The binder covers a patch on a universal stress protein from an Anaerolineae bacterium: a leucine-rich strand, a neighboring helix bearing a tryptophan, and the loop leading into that helix. Charged side chains ring this hydrophobic center. The binder is a nanobody, and residues are numbered sequentially along each chain, not by an antibody scheme. Every structure here, and the effect of every change, is inferred from computer prediction rather than measured.

Target sequence: MRKMLVAVDGSEYSLAAVKAAAKLAAERGIEKVTLLNVIPTTPTPVGPMPTAAAPEDVAAWEVFDQPQAILKQAGVEPLLLLREGDPANEIVEAAKEGGFDLIVVGHRGLSPIKAFLLGSVSNRVVTHAPCSVLVVRPENATHE

Starting nanobody: EVQLVESGGGLVQAGGSLRLSCVASGIITDDNSMAWYRQPPGNERDWVATILENIISYADSVKGRFTVSRDNAKNTLYLQMNSLEPEDTATYYCWDEQSKIWGQGTLVTVSS

Predicted complex (target, then binder):
Amino acid sequence: MRKMLVAVDGSEYSLAAVKAAAKLAAERGIEKVTLLNVIPTTPTPVGPMPTAAAPEDVAAWEVFDQPQAILKQAGVEPLLLLREGDPANEIVEAAKEGGFDLIVVGHRGLSPIKAFLLGSVSNRVVTHAPCSVLVVRPENATHE
Amino acid sequence: EVQLVESGGGLVQAGGSLRLSCVASGIITDDNSMAWYRQPPGNERDWVATILENIISYADSVKGRFTVSRDNAKNTLYLQMNSLEPEDTATYYCWDEQSKIWGQGTLVTVSS
Repeated sequence: MRKMLVAVDGSEYSLAAVKAAAKLAAERGIEKVTLLNVIPTTPTPVGPMPTAAAPEDVAAWEVFDQPQAILKQAGVEPLLLLREGDPANEIVEAAKEGGFDLIVVGHRGLSPIKAFLLGSVSNRVVTHAPCSVLVVRPENATHE
Repeated sequence: EVQLVESGGGLVQAGGSLRLSCVASGIITDDNSMAWYRQPPGNERDWVATILENIISYADSVKGRFTVSRDNAKNTLYLQMNSLEPEDTATYYCWDEQSKIWGQGTLVTVSS
């Protein structure tokens, strides 16, 4: 395992995925991890406003601020990739194009969903990925 | 310090082609994300494409018509624009993610 792609969308679930990737990369001596954000072409019809729907200028890159800090704190160099399209399709295509052998995603994204169900993006990534997929749940559930 | 200089803009008829260049004064590497943006007259700056290593990502509005390439030996990023439409009229900017530096832009005008 040498090349990780971590999908981020500004949610706490994607940050959990980044933390898991940072730990695994540090344990495996992997020096660089690629962070991917996909600007969706279809707005979310229900739920909180997606962070990735910010203006088209460089502000769209701010989604990477916390993920970058997490990786750097673990001694891992972040590489940043921005795409536009359907998130699941773009994650799968980026993994093919970049020759990634692991995709790391949160079990949910920004869209509302029951806490125990796999989000639609994560489910489609698992179904269509060209490589292994690690689906991450936060270590402690938000419902105490 | 990185400086970026775009060139290759001009006036072209609809259906035509142009190739833009973005020359960096500092060393760029495959680990550095670079992007093309464009600003149509009187509008906000829009993302066009990003390149990281060999991974190139395009806005839906340009997919299939525009191609990005990079020549690291020349510190140059290219944008090949084919099948140009009047809606592609804009000032095109190169942007370097690591340094947060913009180029000065190059104007592309597509006549109908």

At the outset, the binder's Ser33, Thr50, Trp95 and Glu97 gather around the target's Trp61. Leu52 and Ile55 in CDR2 lie against the target strand, while framework residues reach the target's Asp57, Val58, Arg83 and Glu84. This design is the first baseline, and each trial is compared with the best design up to that point.

Trial 1 makes Ser33→His + Glu97→Asp. Both original residues touch the target's Trp61; Ser33, in CDR1, also hydrogen-bonds to the backbone of target Leu80, and Glu97, in CDR3, meets that leucine's side of the patch. The calculation strongly disfavors the pair and finds no reliable binding pose. Histidine may be too bulky for serine's place, or aspartate too short to do glutamate's work, but the two effects cannot be separated.

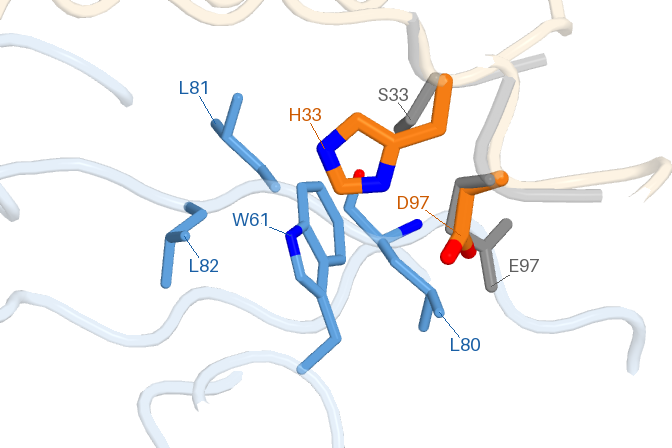
Ser33→His + Glu97→Asp laid onto the earlier pose near target Trp61 and Leu80, with old side chains gray, new ones orange and target residues blue. Here and below, any dashes link polar atoms that lie close in one sampled model; the text goes by what most predictions agree on, which may be fewer bonds.

Trial 2 tries Thr50→Phe + Asn54→Tyr in CDR2. Thr50 rests against target Trp61, and Asn54 hydrogen-bonds to the backbone of the target's own Glu97. This variant is heavily disfavored, and its placement on the target is uncertain. Two small polar residues have become large aromatics, and either might crowd the interface.

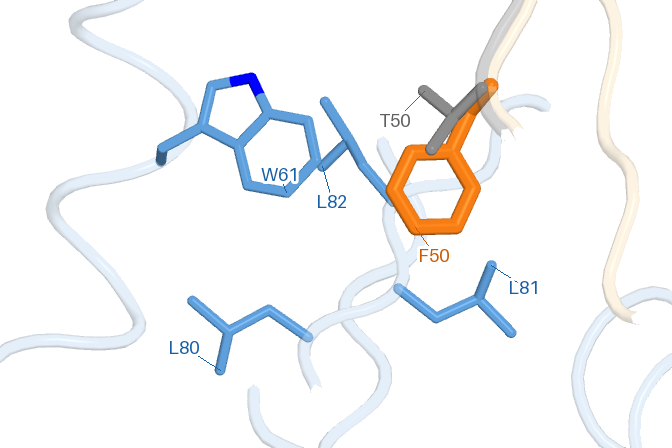
Thr50→Phe laid onto the earlier pose beside target Trp61, Leu80, Leu81 and Leu82.

Trial 3 is Leu52→Val, at a CDR2 position that contacts the target's Leu79 and Leu81. The calculation favors it, and it becomes the baseline. Valine keeps both leucine contacts, while its neighbors rearrange. The binder's Glu53 switches its salt bridge from target Lys3 to Lys32 and now touches Leu79, and binder Ser33 adds contact with Leu80. The Asn54 hydrogen bond is lost, as is binder Asp31's packing against Lys32. A shorter hydrophobic side chain probably lets the loop settle more snugly onto the strand.

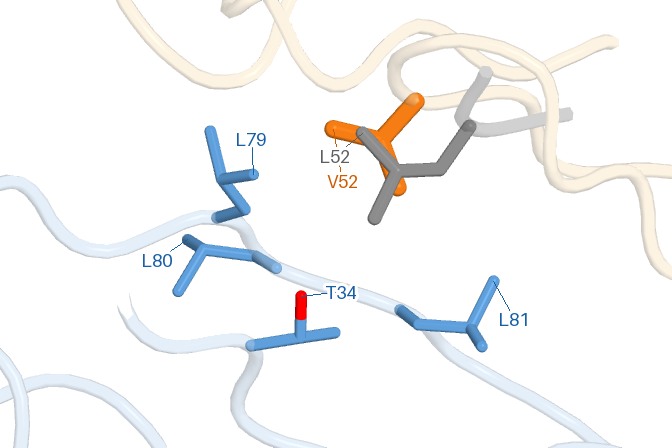
Leu52→Val with target Thr34, Leu79, Leu80 and Leu81.

Trial 4 tests Glu97→Gln. In the baseline, this glutamate touches the target's Trp61 and Leu80 and hydrogen-bonds to Gln68. The calculation is essentially indifferent, so the baseline stays. Glutamine keeps the two packing contacts but not the hydrogen bond, and binder Ser57 gains a hydrogen bond to the backbone of target Leu82. The two side chains have nearly the same shape, which suggests that the negative charge is dispensable.

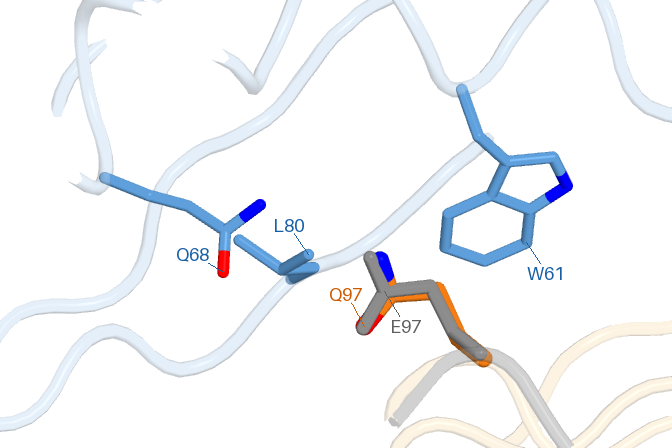
Glu97→Gln with target Trp61, Gln68 and Leu80.

Trial 5 combines Ile55→Met + Ile56→Thr. Ile55 lies against the target's Leu81 and Phe100, whereas Ile56 only grazes target Glu97. The pair is strongly favored and joins Val52 in the new baseline. Met55 retains Leu81 and Phe100 and extends to target Thr34 and Leu79, while Thr56 just brushes target Arg83. Binder Ser57 exchanges its hydrogen bond with Arg83 for one with the backbone of Leu82. Long, flexible methionine plausibly covers more of the hydrophobic surface, and threonine may suit a mostly exposed position better than isoleucine. Neither is tested alone, so the credit belongs to the pair.

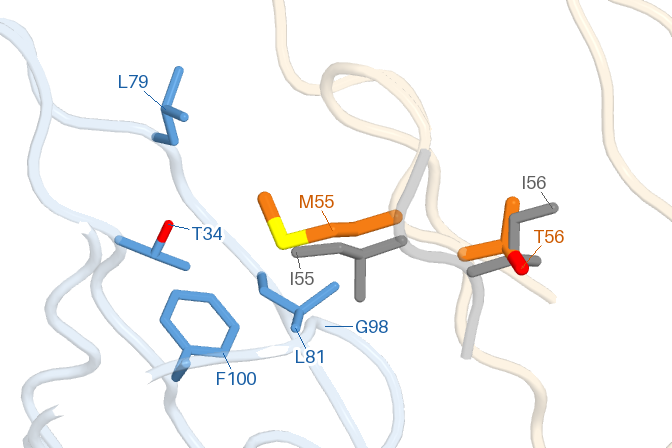
Ile55→Met + Ile56→Thr with target Thr34, Leu79, Leu81 and Phe100.

Trial 6 introduces Val52→Ile + Glu97→Met. Val52 sits on the target's Leu79 and Leu81. Binder Glu97 touches Trp61 and Leu80, bonds to Gln68 and lies near the like-charged Asp65. The result is sharply disfavored, with no trustworthy pose, and the baseline is kept. Isoleucine's extra carbon could disturb the fit against the strand, or methionine could be unsuited to a partly polar site; this trial cannot say which.

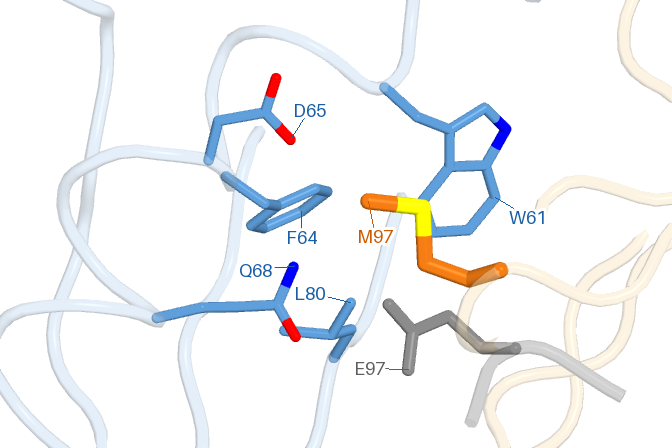
Glu97→Met with target Trp61, Phe64, Asp65, Gln68 and Leu80.

Trial 7 is Ser57→Phe. The serine hydrogen-bonds to the backbone of target Leu82 and nestles against Arg83. The calculation disfavors the change by a wide margin and cannot place the binder with confidence. Phenylalanine has no hydroxyl to offer the backbone, and its ring probably needs more room than this close approach to the strand allows.

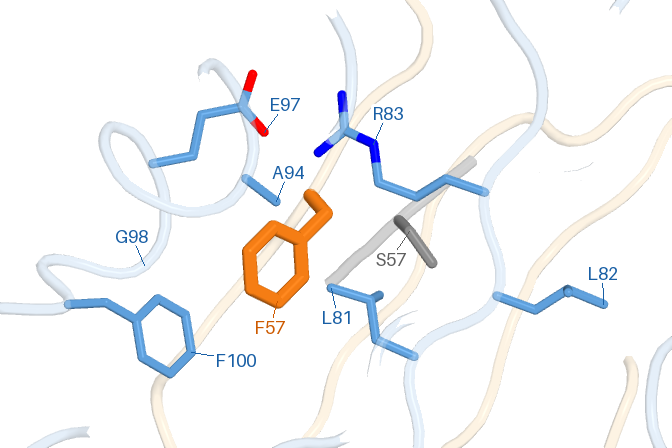
Ser57→Phe with target Leu81, Leu82, Arg83 and Phe100.

Trial 8 makes Thr50→Pro, replacing a residue in contact with target Trp61. It is strongly disfavored, although a pose is still predicted. Proline touches target Leu82 instead of Trp61, and binder Thr56 gains a backbone hydrogen bond to Arg83. Three other interactions disappear: the salt bridge from binder Glu53 to Lys32, the contact of Met55 with Thr34, and the hydrogen bond from binder Glu97 to Gln68. Proline restricts the backbone and lacks an amide hydrogen, so it may distort the base of CDR2 and shift residues well beyond itself.

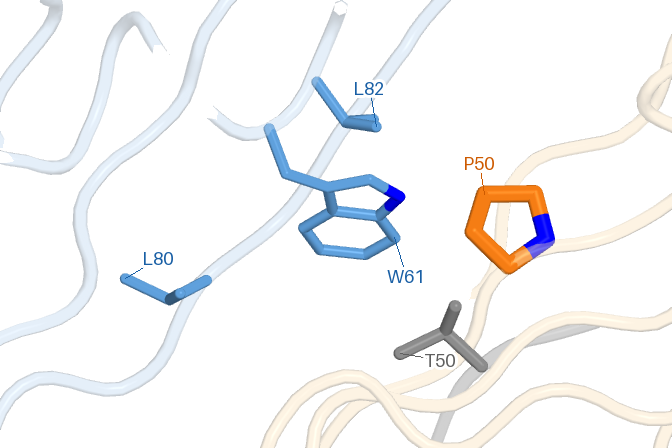
Thr50→Pro with target Trp61, Leu80 and Leu82.

Trial 9 applies Thr50→Phe alone, at that same contact with target Trp61. The calculation again comes down heavily against the variant, and no dependable pose emerges. On this baseline, phenylalanine is damaging without any change at Asn54. An aromatic ring might seem a natural partner for tryptophan, but the space between the proteins is probably too tight for one.

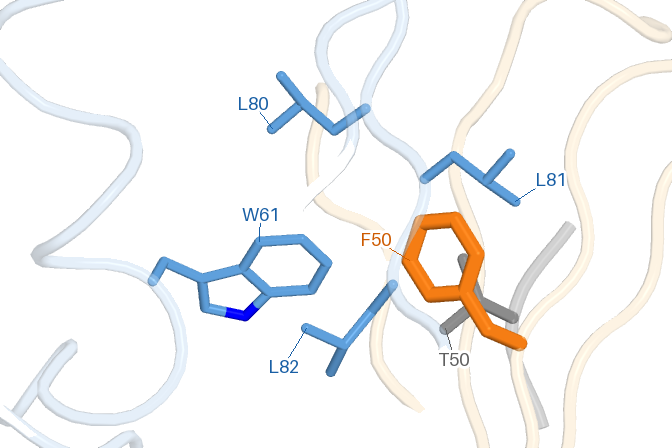
Thr50→Phe with target Trp61, Leu80, Leu81 and Leu82.

Trial 10 pairs Ala35→Leu + Thr50→Tyr. Ala35 makes only glancing contact with target Trp61, which Thr50 touches directly. This combination is also greatly disfavored, leaving the binding geometry unresolved. Both changes add bulk beside the same tryptophan. That fits the idea of a crowded site, though neither change can be blamed individually.

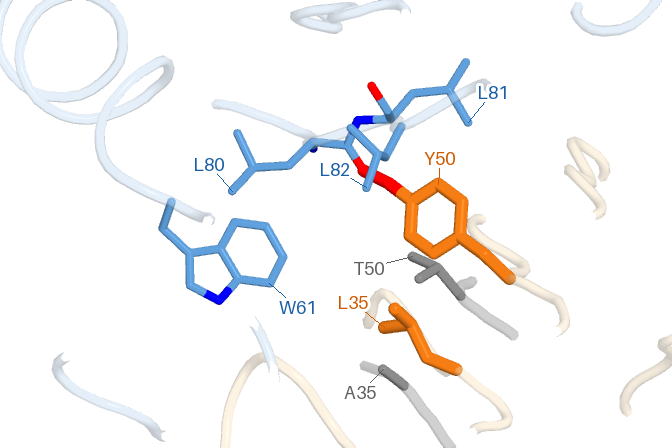
Ala35→Leu + Thr50→Tyr with target Trp61, Leu80, Leu81 and Leu82.

Trial 11 makes Thr29→Asp + Asp30→Glu in CDR1, where neither original residue has a consistent contact with the target. The variant is neither favored nor disfavored, and it is not carried forward. The new side chains also stay clear of the target. Nearby, binder Asp31 gains contact with Lys32 and Ser33 loses its packing against Leu80. The added negative charge presumably has little effect because it has no partner within reach.

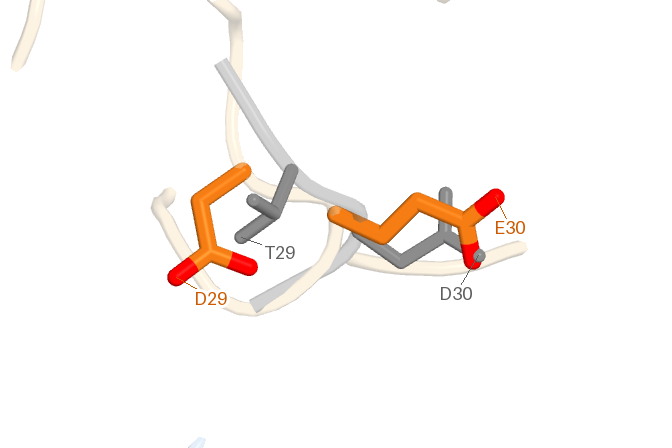
Thr29→Asp + Asp30→Glu, with no target residue close enough to be drawn.

Trial 12 returns to Glu97→Gln, now with Met55 and Thr56 present. The glutamate still touches the target's Trp61 and Leu80, bonds to Gln68 and sits near Asp65. Once more the calculation shows no real preference, and glutamate stays. Glutamine preserves the packing and removes the like-charge pairing with Asp65, but the Gln68 bond goes, along with binder Ser33's packing against Leu80. Relief from repulsion may roughly cancel those losses.

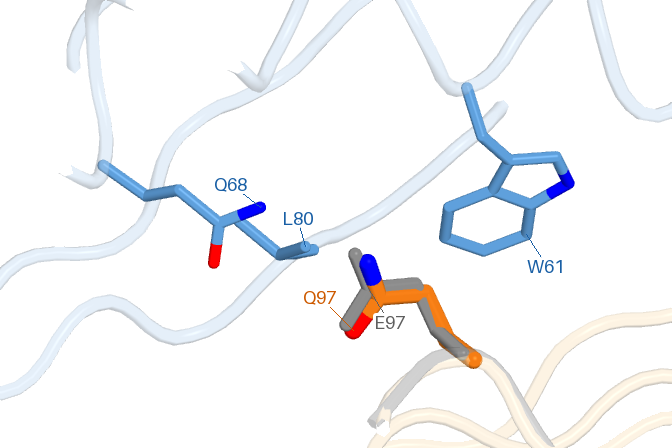
Glu97→Gln with target Trp61, Gln68 and Leu80.

Trial 13 makes Val52→Leu, restoring the starting residue where valine touches the target's Leu79 and Leu81. The reversal is disfavored. Leucine actually reaches more of the strand, adding Leu80, and binder Asp31 and Tyr37 gain contacts with Lys32 and Val58, respectively. However, binder Glu53 leaves Lys32 and Leu79 to pair with Lys3, and Ser33 stops packing against Leu80. This largely mirrors trial 3 and suggests that valine's advantage lies in how it lets its neighbors sit.

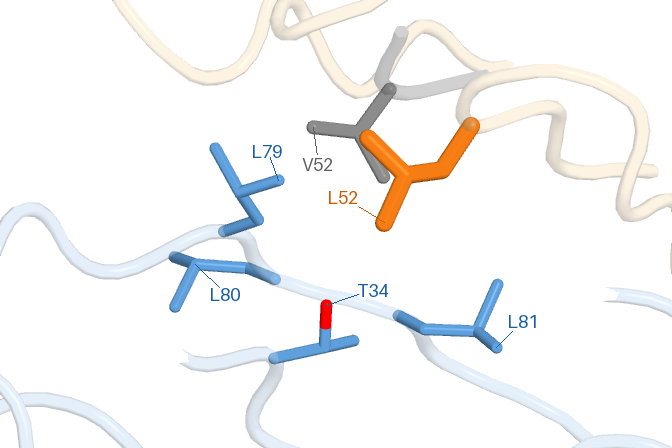
Val52→Leu with target Thr34, Leu79, Leu80 and Leu81.

Trial 14 combines Val52→Ile + Glu53→Ser. Val52 contacts the target's Leu79 and Leu81, while Glu53 forms the salt bridge to Lys32 and leans on Leu79. The calculation strongly disfavors the pair. Isoleucine touches Leu79, Leu80 and Leu81, but serine makes no lasting contact. Losing the salt bridge is a plausible cause. Yet isoleucine also appears in the disfavored pair of trial 6, so its extra bulk may contribute.

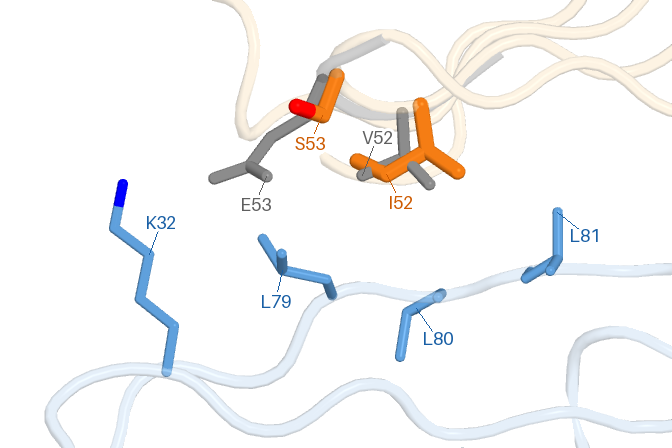
Val52→Ile + Glu53→Ser with target Lys32, Leu79, Leu80 and Leu81.

Trial 15 is Val52→Asp, at the contact with the target's Leu79 and Leu81. It is severely disfavored, and the predicted complex becomes unreliable. Aspartate is close to valine in size, so the likely problem is chemical: a carboxylate pressed against leucines gives up water without gaining a polar partner.

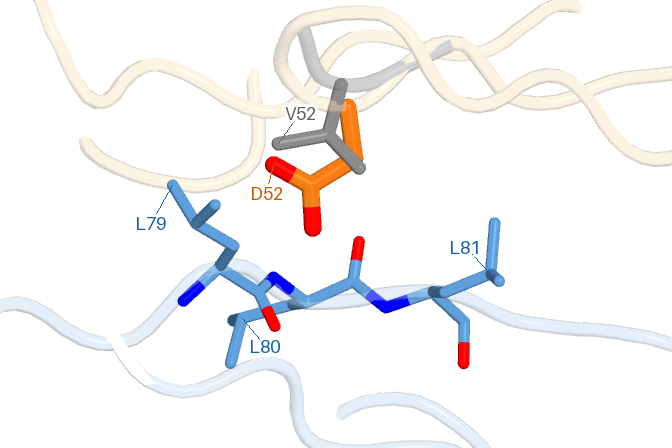
Val52→Asp laid onto the earlier pose beside target Leu79, Leu80 and Leu81.

The best design overall is the baseline established in trial 5, carrying Leu52→Val + Ile55→Met + Ile56→Thr. It is strongly favored over the start, and its interface is predicted with confidence.

Final nanobody: EVQLVESGGGLVQAGGSLRLSCVASGIITDDNSMAWYRQPPGNERDWVATIVENMTSYADSVKGRFTVSRDNAKNTLYLQMNSLEPEDTATYYCWDEQSKIWGQGTLVTVSS

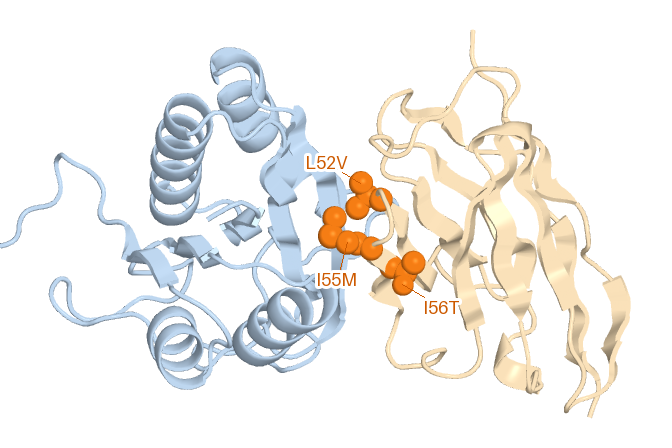
The whole final complex, with the target pale blue, the binder pale orange and side chains that differ from the start shown as orange spheres.

On this target, the predictions favor hydrophobic side chains of well-matched size over Leu79 and Leu81. Binder position 52 does best with compact valine, less well with leucine and much worse with aspartate. Position 55 does well with a methionine reaching from target Thr34 to Phe100, tested only together with threonine at 56. Along the strand, the favored design keeps an acidic residue at binder position 53 for target Lys32, and small serines at 33 and 57 that hydrogen-bond to the backbone of Leu80 and Leu82.

Around target Trp61, the predictions favor keeping the binder's small Thr50 and accept either glutamate or glutamine at 97. Binder Tyr37, Trp47, Trp95 and Trp102 complete the contact surface, though their importance is untested, while positions 29 and 30 tolerate the acidic replacements tried. The changes to avoid, by these calculations, are an aromatic ring at 50 or 57, proline at 50, and a charge at 52 against the target's leucines.